Researcher: The target is a DUF5615 domain-containing protein from Pseudomonadota: MHLLIDAQLPPALCGWFAERGLIATHVSTELGGQTPDAIIAAHVERHGMILVTKDDDFLLRHPPVKSRLLWFRCGNISNRGLRIWLDVRWPMIAERLDQGDRVIEAR

The starting binder is a nanobody: QLQLVESGGGLVQAGGSMRLSCAASRNIDLYEMGWHRQAPGKQRELVAKINFGGPEYADSVKGRFTISRDNTKNTVYLQMNSLKVEDTAVYYCAAVFLANGREYWGQGTQVTVSS

The two are predicted to dock like this:
């Protein structure tokens, strides 16, 4: 599985996923920090990637067909708060990732 | 359900080599993979396991056996060199889901080492 971390999420999440056995790259390094959402969506579709985002409207605007979406419903949160929020939710997220779910909403 | 199928077992002379394969039915990225063996009349024992921190081996096989994984093929290998008669056993592939500890087992493949 290859995860692409959206620009509004910290690049440190790449390391957090790597500690859990997943390859993750950040939009800022793979495509560029100001890449439009439509280009990001096309990129993840072409490569069958998993987009990680907190954007409330991304699913509606760019429904995944050959890609997958991991959607963080975390709101405005510090980087430390995000790590704690994810640590609590990781067992559920991992189960959904393993099952091949196309859209994973973490609340 | 994760399904595991072992292959590559058979008869080999002492001092010989053999490679076992374990094919998983789907992605194994989130799993610790391993090989166990059970000789006749003995308890099943860990041979080798591999996760994100690399491989670990039973003392009895260190330096002779190598575990590896190819996640793009959902496959785990056990390269066995310098085989001994005491390596004769049924070899089982195992997978442990790291998030919750759930285990999956293959049906095993027979390895027989003759003198």
């Amino acid at each position: 599985m290859h995860l692409l971390i959206d620009a509004q999420l910290p690049p440190a999440l790449c390391g957090w996923f790597a500690e859990r056995g997943l390859i993750a790259t950040h939009v800022s390094t793979e495509l560029g920090g100001q890449t439009p959402d439509a280009i990001i969506a096309a990129h993840v579709e072409r490569h069958g990637m998993i987009l990680v985002t907190k954007d409330d409207d991304f699913l509606l605007r760019h429904p995944p067909v050959k890609s997958r979406l991991l959607w963080f419903r975390c709101g405005n949160i510090s980087n430390r708060g995000l790590r704690i929020w994810l640590d609590v939710r990781w067992p559920m997220i991992a189960e959904r990732l393993d099952q091949g779910d196309r859209v994973i909403e973490a609340r | 359900q994760l399904q595991l199928v072992e292959s590559g077992g058979g008869l080999v002379q002492a001092g010989g080599s053999m490679r076992l394969s374990c094919a998983a039915s789907r992605n194994i990225d989130l799993y610790e993979m391993g090989w166990h063996r059970q000789a006749p009349g003995k308890q099943r024992e860990l041979v080798a396991k591999i996760n994100f921190g690399g491989p670990e081996y039973a003392d009895s096989v260190k330096g002779r056996f190598t575990i590896s994984r190819d996640n793009t093929k959902n496959t785990v290998y056990l390269q066995m060199n310098s085989l001994k008669v005491e390596d004769t056993a049924v070899y089982y592939c195992a997978a442990v889901f790291l998030a919750n500890g759930r285990e999956y087992w293959g049906q095993g493949t027979q390895v027989t080492v003759s003198s």

Where do they meet?

Modeller: The structures and outcomes here are all computed from modelled interfaces, not measured. The site combines the target's helical residues A18 to R20, W90, P91, A94, E95, L97 and D98 with its loop residues M1, G21 and L22.

Numbering is sequential along each chain, with no antibody scheme. In the binder's CDR1 loop, R26 and Y31 engage target D98, N27 and D29 meet target M1, and L30 lies in a largely hydrophobic patch. F52 in CDR2 rests against target R20 and G21. In CDR3, F97 covers target A94, E95 and D98, and R102 pairs with target E95.

Researcher: What does R26D do in CDR1?

Modeller: Predicted affinity decreases sharply. The arginine forms a salt bridge with target D98, and the variant has no reliable placement. Aspartate probably turns that attraction into repulsion. The starting sequence remains the working design, the one each round builds on and is compared with.

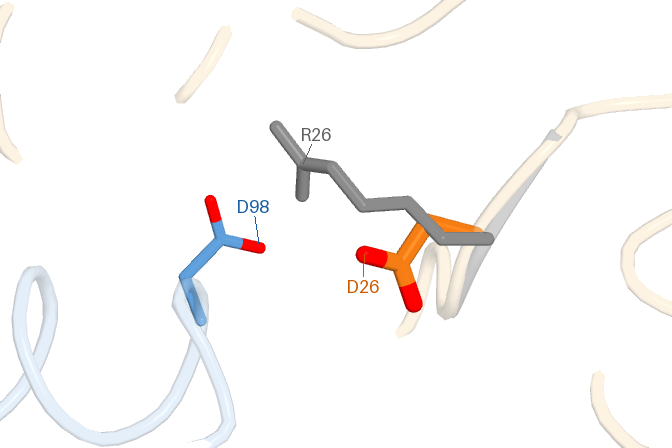
R26D overlaid on the earlier pose near target D98, with the old side chain gray, the new one orange and target residues blue. Here and below, any dashes link polar atoms that lie close in one sampled model; the description keeps to bonds found in a majority of the models.

Researcher: And D29T in CDR1 with N100D in CDR3?

Modeller: Predicted affinity is about level, so the pair is not kept. Binder D29 hydrogen-bonds to the backbone of target M1, whereas threonine only grazes target G21 and L22. Binder L30 loses target M1 and W90. Binder N100 brushes target E95, and aspartate puts a like charge there. These contacts do not explain why the design holds up.

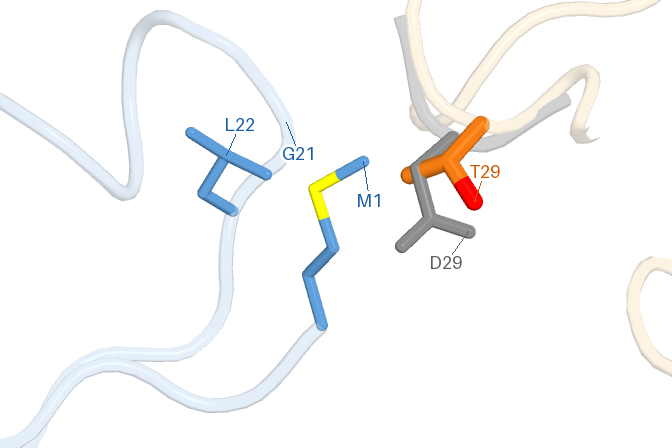
D29T with target M1, G21 and L22.

Researcher: What about D29F with N51D in CDR2?

Modeller: The calculation strongly disfavors them. Binder D29 gives up its bond to target M1, N51 has no steady contact to lose, and the variant's pose is uncertain. This round alone cannot separate the two substitutions.

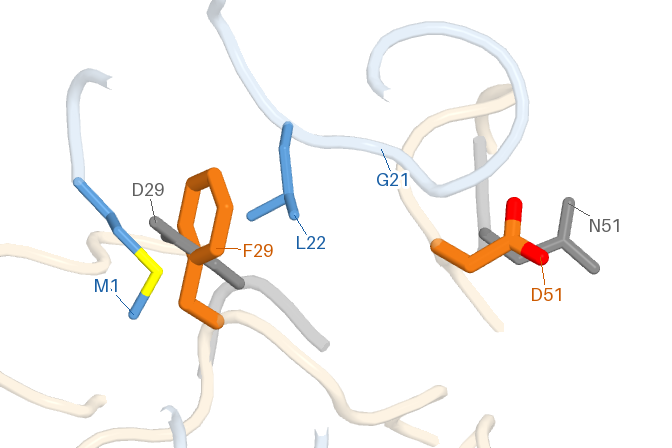
D29F and N51D with target M1, G21 and L22.

Researcher: How does L30Y fare in CDR1?

Modeller: It is expected to hurt badly. Leucine nestles among target M1, L22, W90, A94 and D98. No dependable pose emerges with tyrosine, whose larger ring and polar hydroxyl may not fit this mostly nonpolar space.

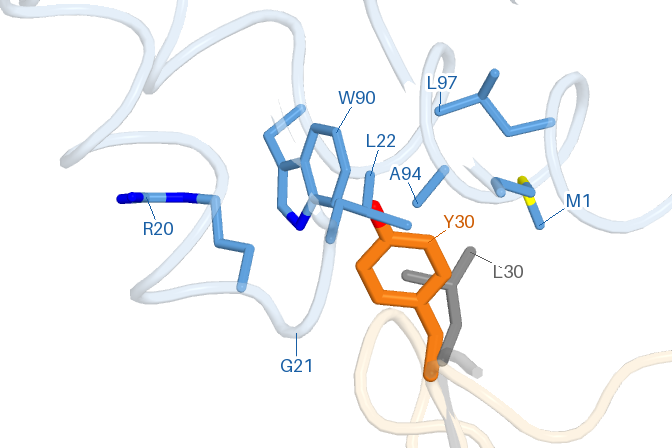
L30Y overlaid on the earlier pose, with target residues including M1, L22, W90 and A94.

Researcher: And L30D together with Y31N?

Modeller: Predicted affinity falls steeply, and the binder cannot be placed with confidence. Aspartate would bring a charge into leucine's hydrophobic patch, while asparagine may be too short to reproduce tyrosine's packing and hydrogen bond with target D98. Either could be responsible.

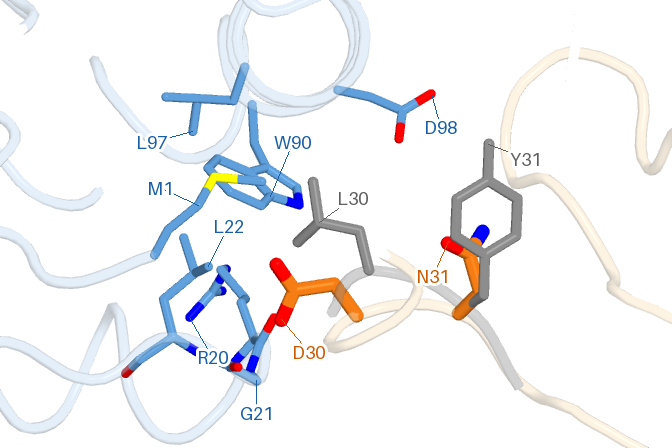
L30D and Y31N overlaid on the earlier pose, with target residues including M1, L22, W90 and D98.

Researcher: What happens with D29L plus R102Y in CDR3?

Modeller: That pair is heavily disfavored by the calculation. Leucine cannot make aspartate's side-chain hydrogen bond to target M1, and tyrosine cannot make arginine's salt bridge to target E95. Either loss might matter, but there is no trustworthy pose to inspect.

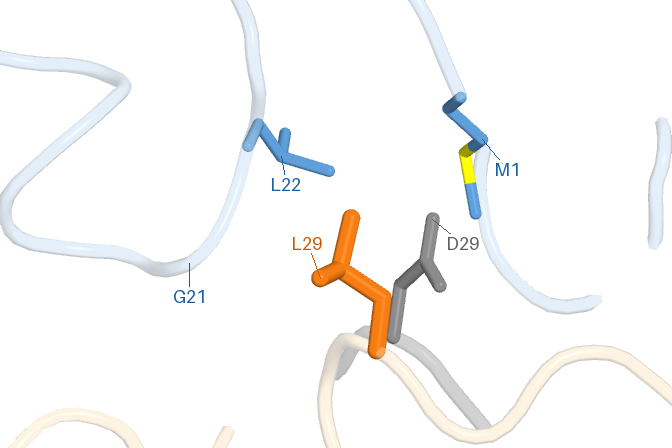
D29L overlaid on the earlier pose, with target M1, G21 and L22.

Researcher: What does D29F do alone?

Modeller: It lowers predicted affinity greatly, so N51D is not needed to account for the earlier drop. The group that bonds to target M1 is gone and the pose is unresolved. Since the threonine variant tolerates losing that bond, the bulky ring is the likelier problem.

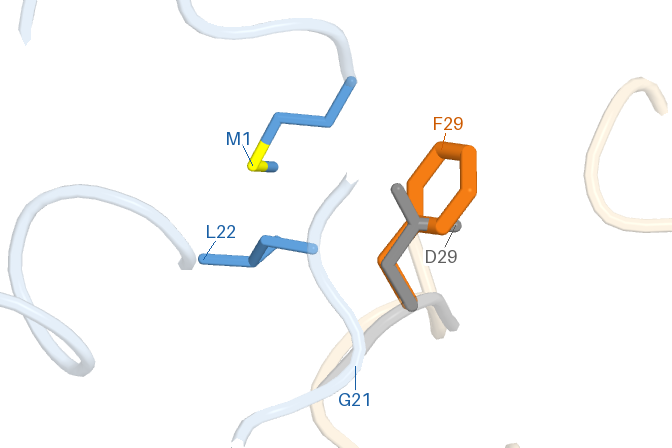
D29F with target M1, G21 and L22.

Researcher: How about F52L in CDR2?

Modeller: The calculation has no real preference, and the working design stays. Phenylalanine lies against target R20 and G21, while leucine meets target I23. One packing contact seems to replace another, suggesting that a ring is not essential here.

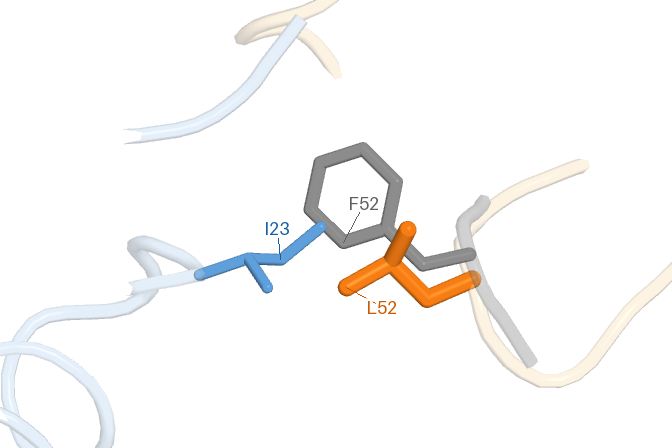
F52L with target I23, the old binder overlaid on the new pose.

Researcher: And R26N with D29M, both in CDR1?

Modeller: They are expected to hurt. Asparagine still touches and hydrogen-bonds to target D98, but without arginine's charge pairing. Methionine exchanges the bond to target M1 for contact with target I23. Binder L30 gains target L97 but loses M1, W90 and A94. The missing salt bridge and altered leucine packing are plausible causes, though neither substitution is isolated.

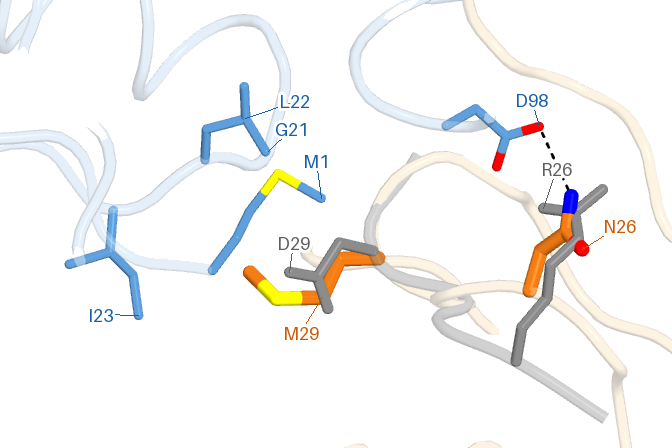
R26N and D29M with target M1, G21, L22, I23 and D98.

Researcher: What comes of D29V?

Modeller: Predicted affinity hardly moves, and aspartate stays. Valine only skims target G21 and L22, and neither it nor binder L30 retains the contact with target M1. The hydrogen bond again looks dispensable when a compact, branched residue takes this position.

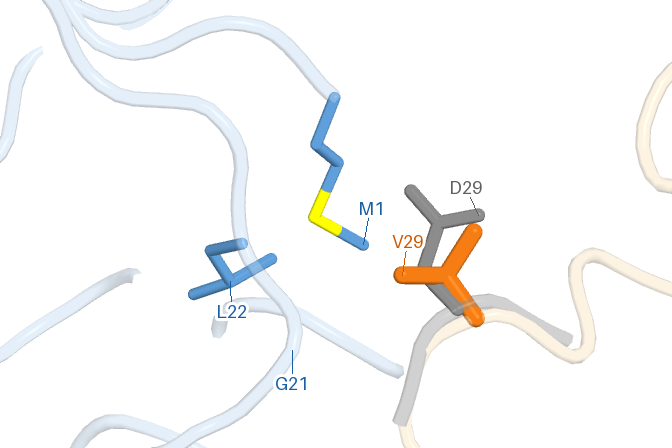
D29V with target M1, G21 and L22.

Researcher: How about F52H in CDR2?

Modeller: Predicted affinity increases, and this becomes the working design. The pose shifts, and histidine meets target I23 where phenylalanine met R20 and G21. Binder R26 gains contact with target Q99, and Y31 adds a hydrogen bond to the backbone of target D98. Binder L30 trades target W90 and A94 for I50, while binder D29 still touches target M1 but loses its hydrogen bond.

Leucine also reaches target I23 with no predicted gain, so that contact alone is no explanation. The benefit may come from the wider rearrangement around this smaller, more polar ring.

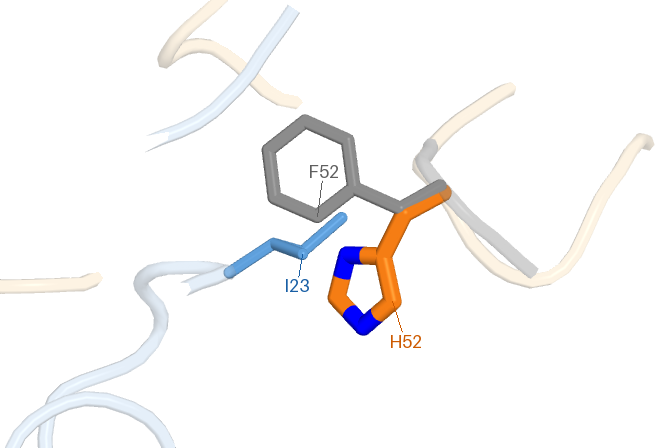
F52H with target I23, the old binder overlaid on the new pose.

Researcher: On that design, what does R102Y do alone?

Modeller: It is expected to hurt severely. Binder R102 now forms salt bridges with both target E95 and D98, and the tyrosine variant finds no convincing pose. A positive charge facing this acidic pair appears important.

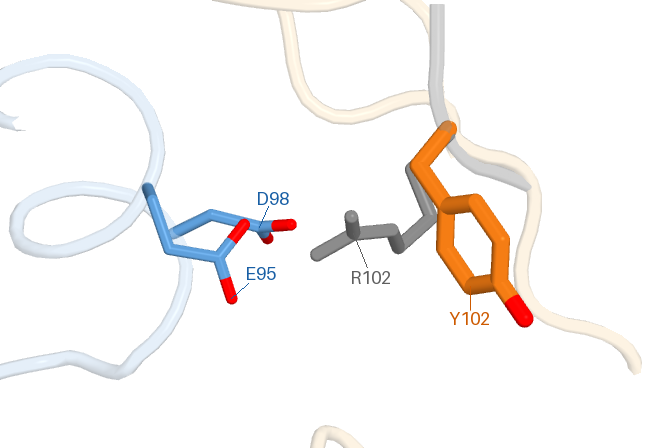
R102Y overlaid on the earlier pose, with target E95 and D98.

Researcher: And D29G with Y31V in CDR1?

Modeller: Predicted affinity drops a long way, leaving the placement uncertain. Valine has no hydroxyl to reproduce tyrosine's hydrogen bonding to target D98. Glycine removes a side chain resting against target M1 and may loosen the loop. Their shares of the loss are unknown.

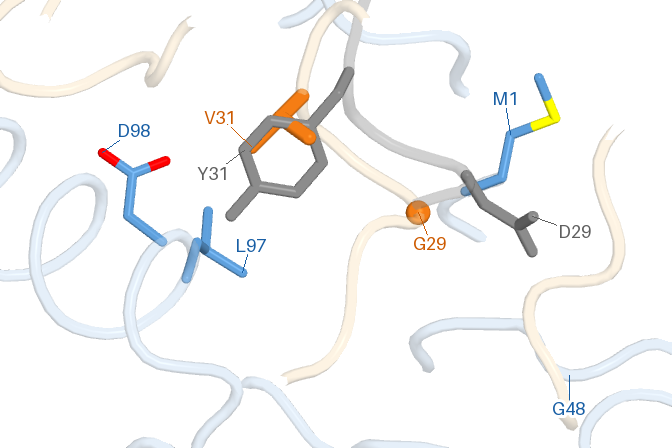
D29G and Y31V with target M1, G48, L97 and D98.

Researcher: What about N27F with Y31E in the same loop?

Modeller: The calculation strongly disfavors this pair and yields no reliable pose. Binder N27 only brushes target M1, and phenylalanine adds considerable bulk there. Glutamate would put a negative charge where tyrosine bonds to acidic target D98. Repulsion is plausible, but crowding could also contribute.

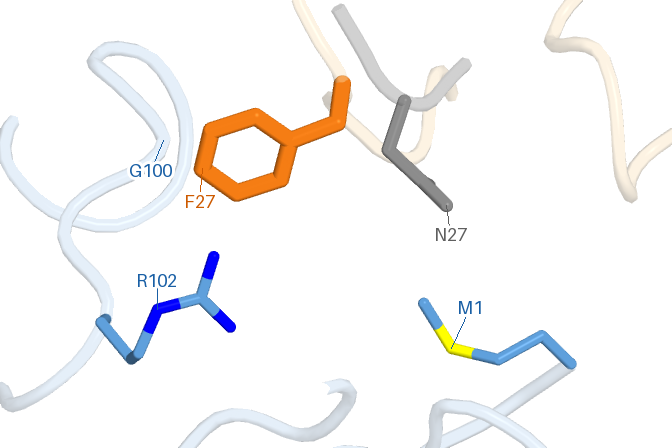
N27F overlaid on the earlier pose, with the target's M1, G100 and R102.

Researcher: How does G53K fare in CDR2?

Modeller: Predicted affinity is essentially unchanged, so glycine stays. Neither residue makes a lasting target contact, which presumably leaves the added charge without a partner.

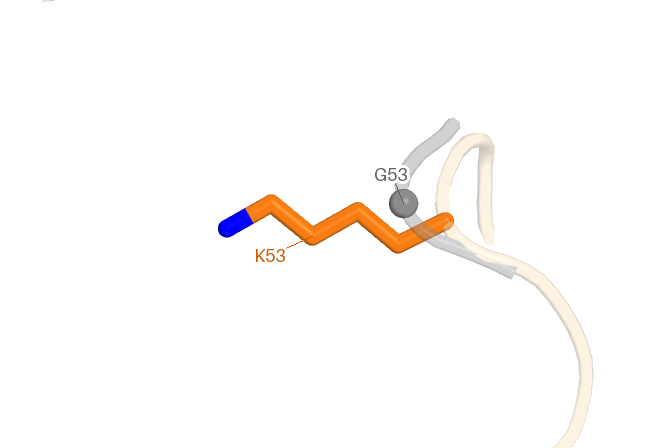
G53K, with no target residue near enough to be drawn.

Researcher: And F97L in CDR3?

Modeller: It is neutral in the calculation and is not adopted. Phenylalanine contacts target L22, A94, L97 and D98, whereas leucine just grazes target E95 and D98. The pose shifts: binder D29 returns to hydrogen-bonding with target M1, binder L30 regains target W90 and A94 in place of I50, and binder R26 leaves target Q99. The recovered contacts may offset the lost ring.

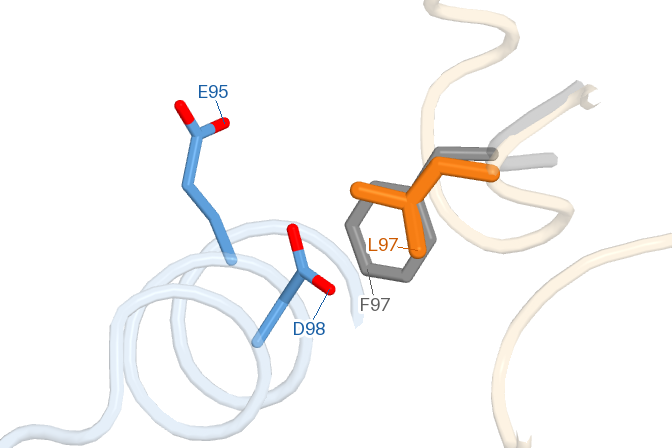
F97L with target E95 and D98, the old binder overlaid on the new pose.

Researcher: What does P55A do in CDR2?

Modeller: It is expected to make little difference, and the working design stands. Neither proline nor alanine steadily touches the target, and proline's backbone constraint seems unnecessary here.

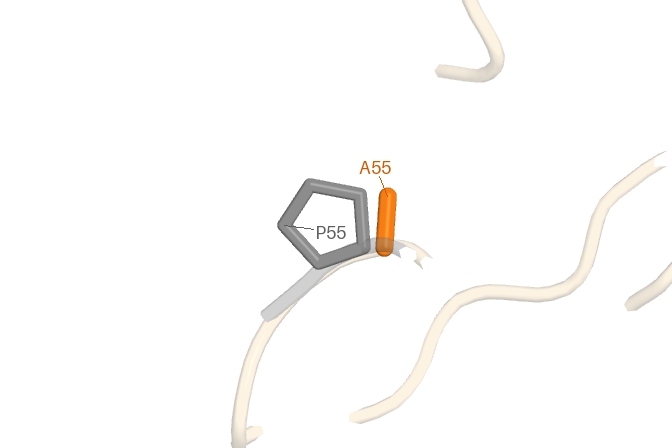
P55A, with no target residue near enough to be drawn.

Researcher: What about H52V in CDR2 with A99D in CDR3?

Modeller: Predicted affinity decreases greatly. Histidine's packing against target I23 gives way to valine's faint contact with target A18, E19 and G21. Alanine sits against target W90, but aspartate only skims W90, P91 and A94, a nonpolar surface that probably suits a charge poorly. The pose also moves, with binder R26 losing target Q99 and binder L30 trading target I50 for D98. Neither substitution can be singled out.

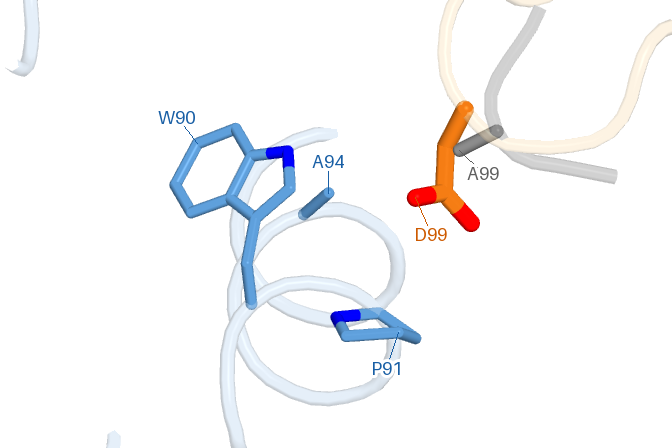
A99D with target W90, P91 and A94, the old binder overlaid on the new pose.

Researcher: And F97L with N100T, both in CDR3?

Modeller: The pair is expected to help, and both enter the working design. Binder N100 hydrogen-bonds to target D98, whereas threonine settles against target P91 and E95. Leucine again gives up the ring's packing for light contact with target E95 and D98, and CDR1 gains and loses the same contacts as with F97L alone.

Because that substitution is neutral by itself, the gain points to N100T, at least alongside leucine. Threonine's methyl group may suit the proline ring and the nonpolar stem of the glutamate.

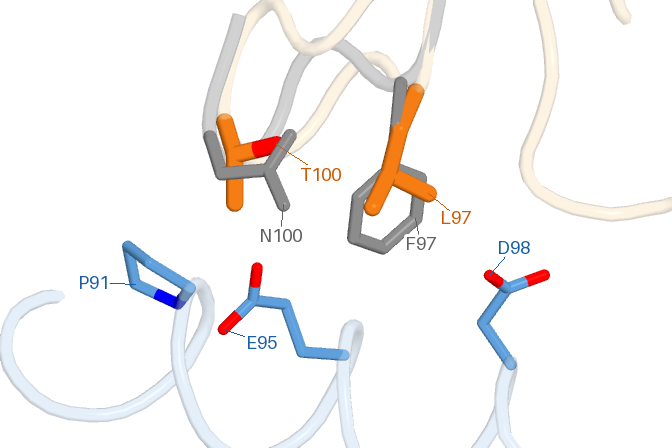
F97L and N100T with target P91, E95 and D98, the old binder overlaid on the new pose.

Researcher: Which design comes out best overall?

Modeller: The one carrying F52H, F97L and N100T: QLQLVESGGGLVQAGGSMRLSCAASRNIDLYEMGWHRQAPGKQRELVAKINHGGPEYADSVKGRFTISRDNTKNTVYLQMNSLKVEDTAVYYCAAVLLATGREYWGQGTQVTVSS

Its predicted affinity is far above that of the start, and its interface is modelled with confidence. Binder H52 now lies against target E19, R20 and G21 and hydrogen-bonds to the E19 backbone, which a phenylalanine side chain cannot do.

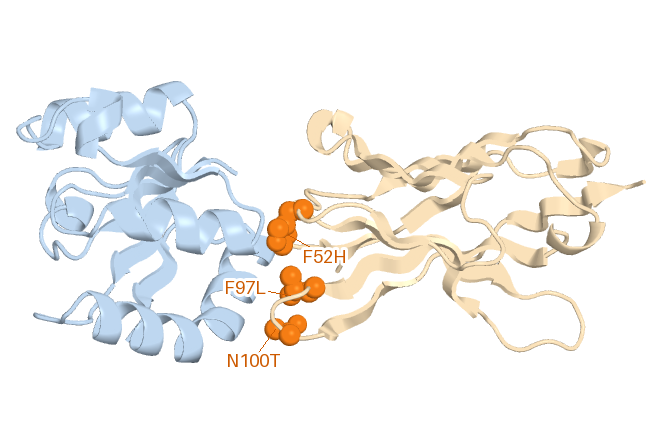
The whole final complex, with the target pale blue, the binder pale orange and side chains that differ from the start as orange spheres.

Researcher: So what does this target want from a binder?

Modeller: The predictions favor positive charges at binder R26 and R102, facing target D98 and E95, and a leucine at binder position 30 for the patch around target L22, W90 and A94. They also support keeping binder Y31 to bond with target D98, although it is only ever replaced in pairs. Around that core they favor histidine at 52 beside target E19 to G21, and threonine at 100 against target P91, together with leucine at 97. Binder position 29 accepts compact residues such as aspartate, valine or threonine, while the substitutions at 53 and 55 change little.

The calculation disfavors an acid at binder position 26, tyrosine in place of R102, and bulky rings at 29 or 30. Less directly, the paired substitutions argue against acids at 30 and 99, which face nonpolar surface, and at 31, which faces target D98.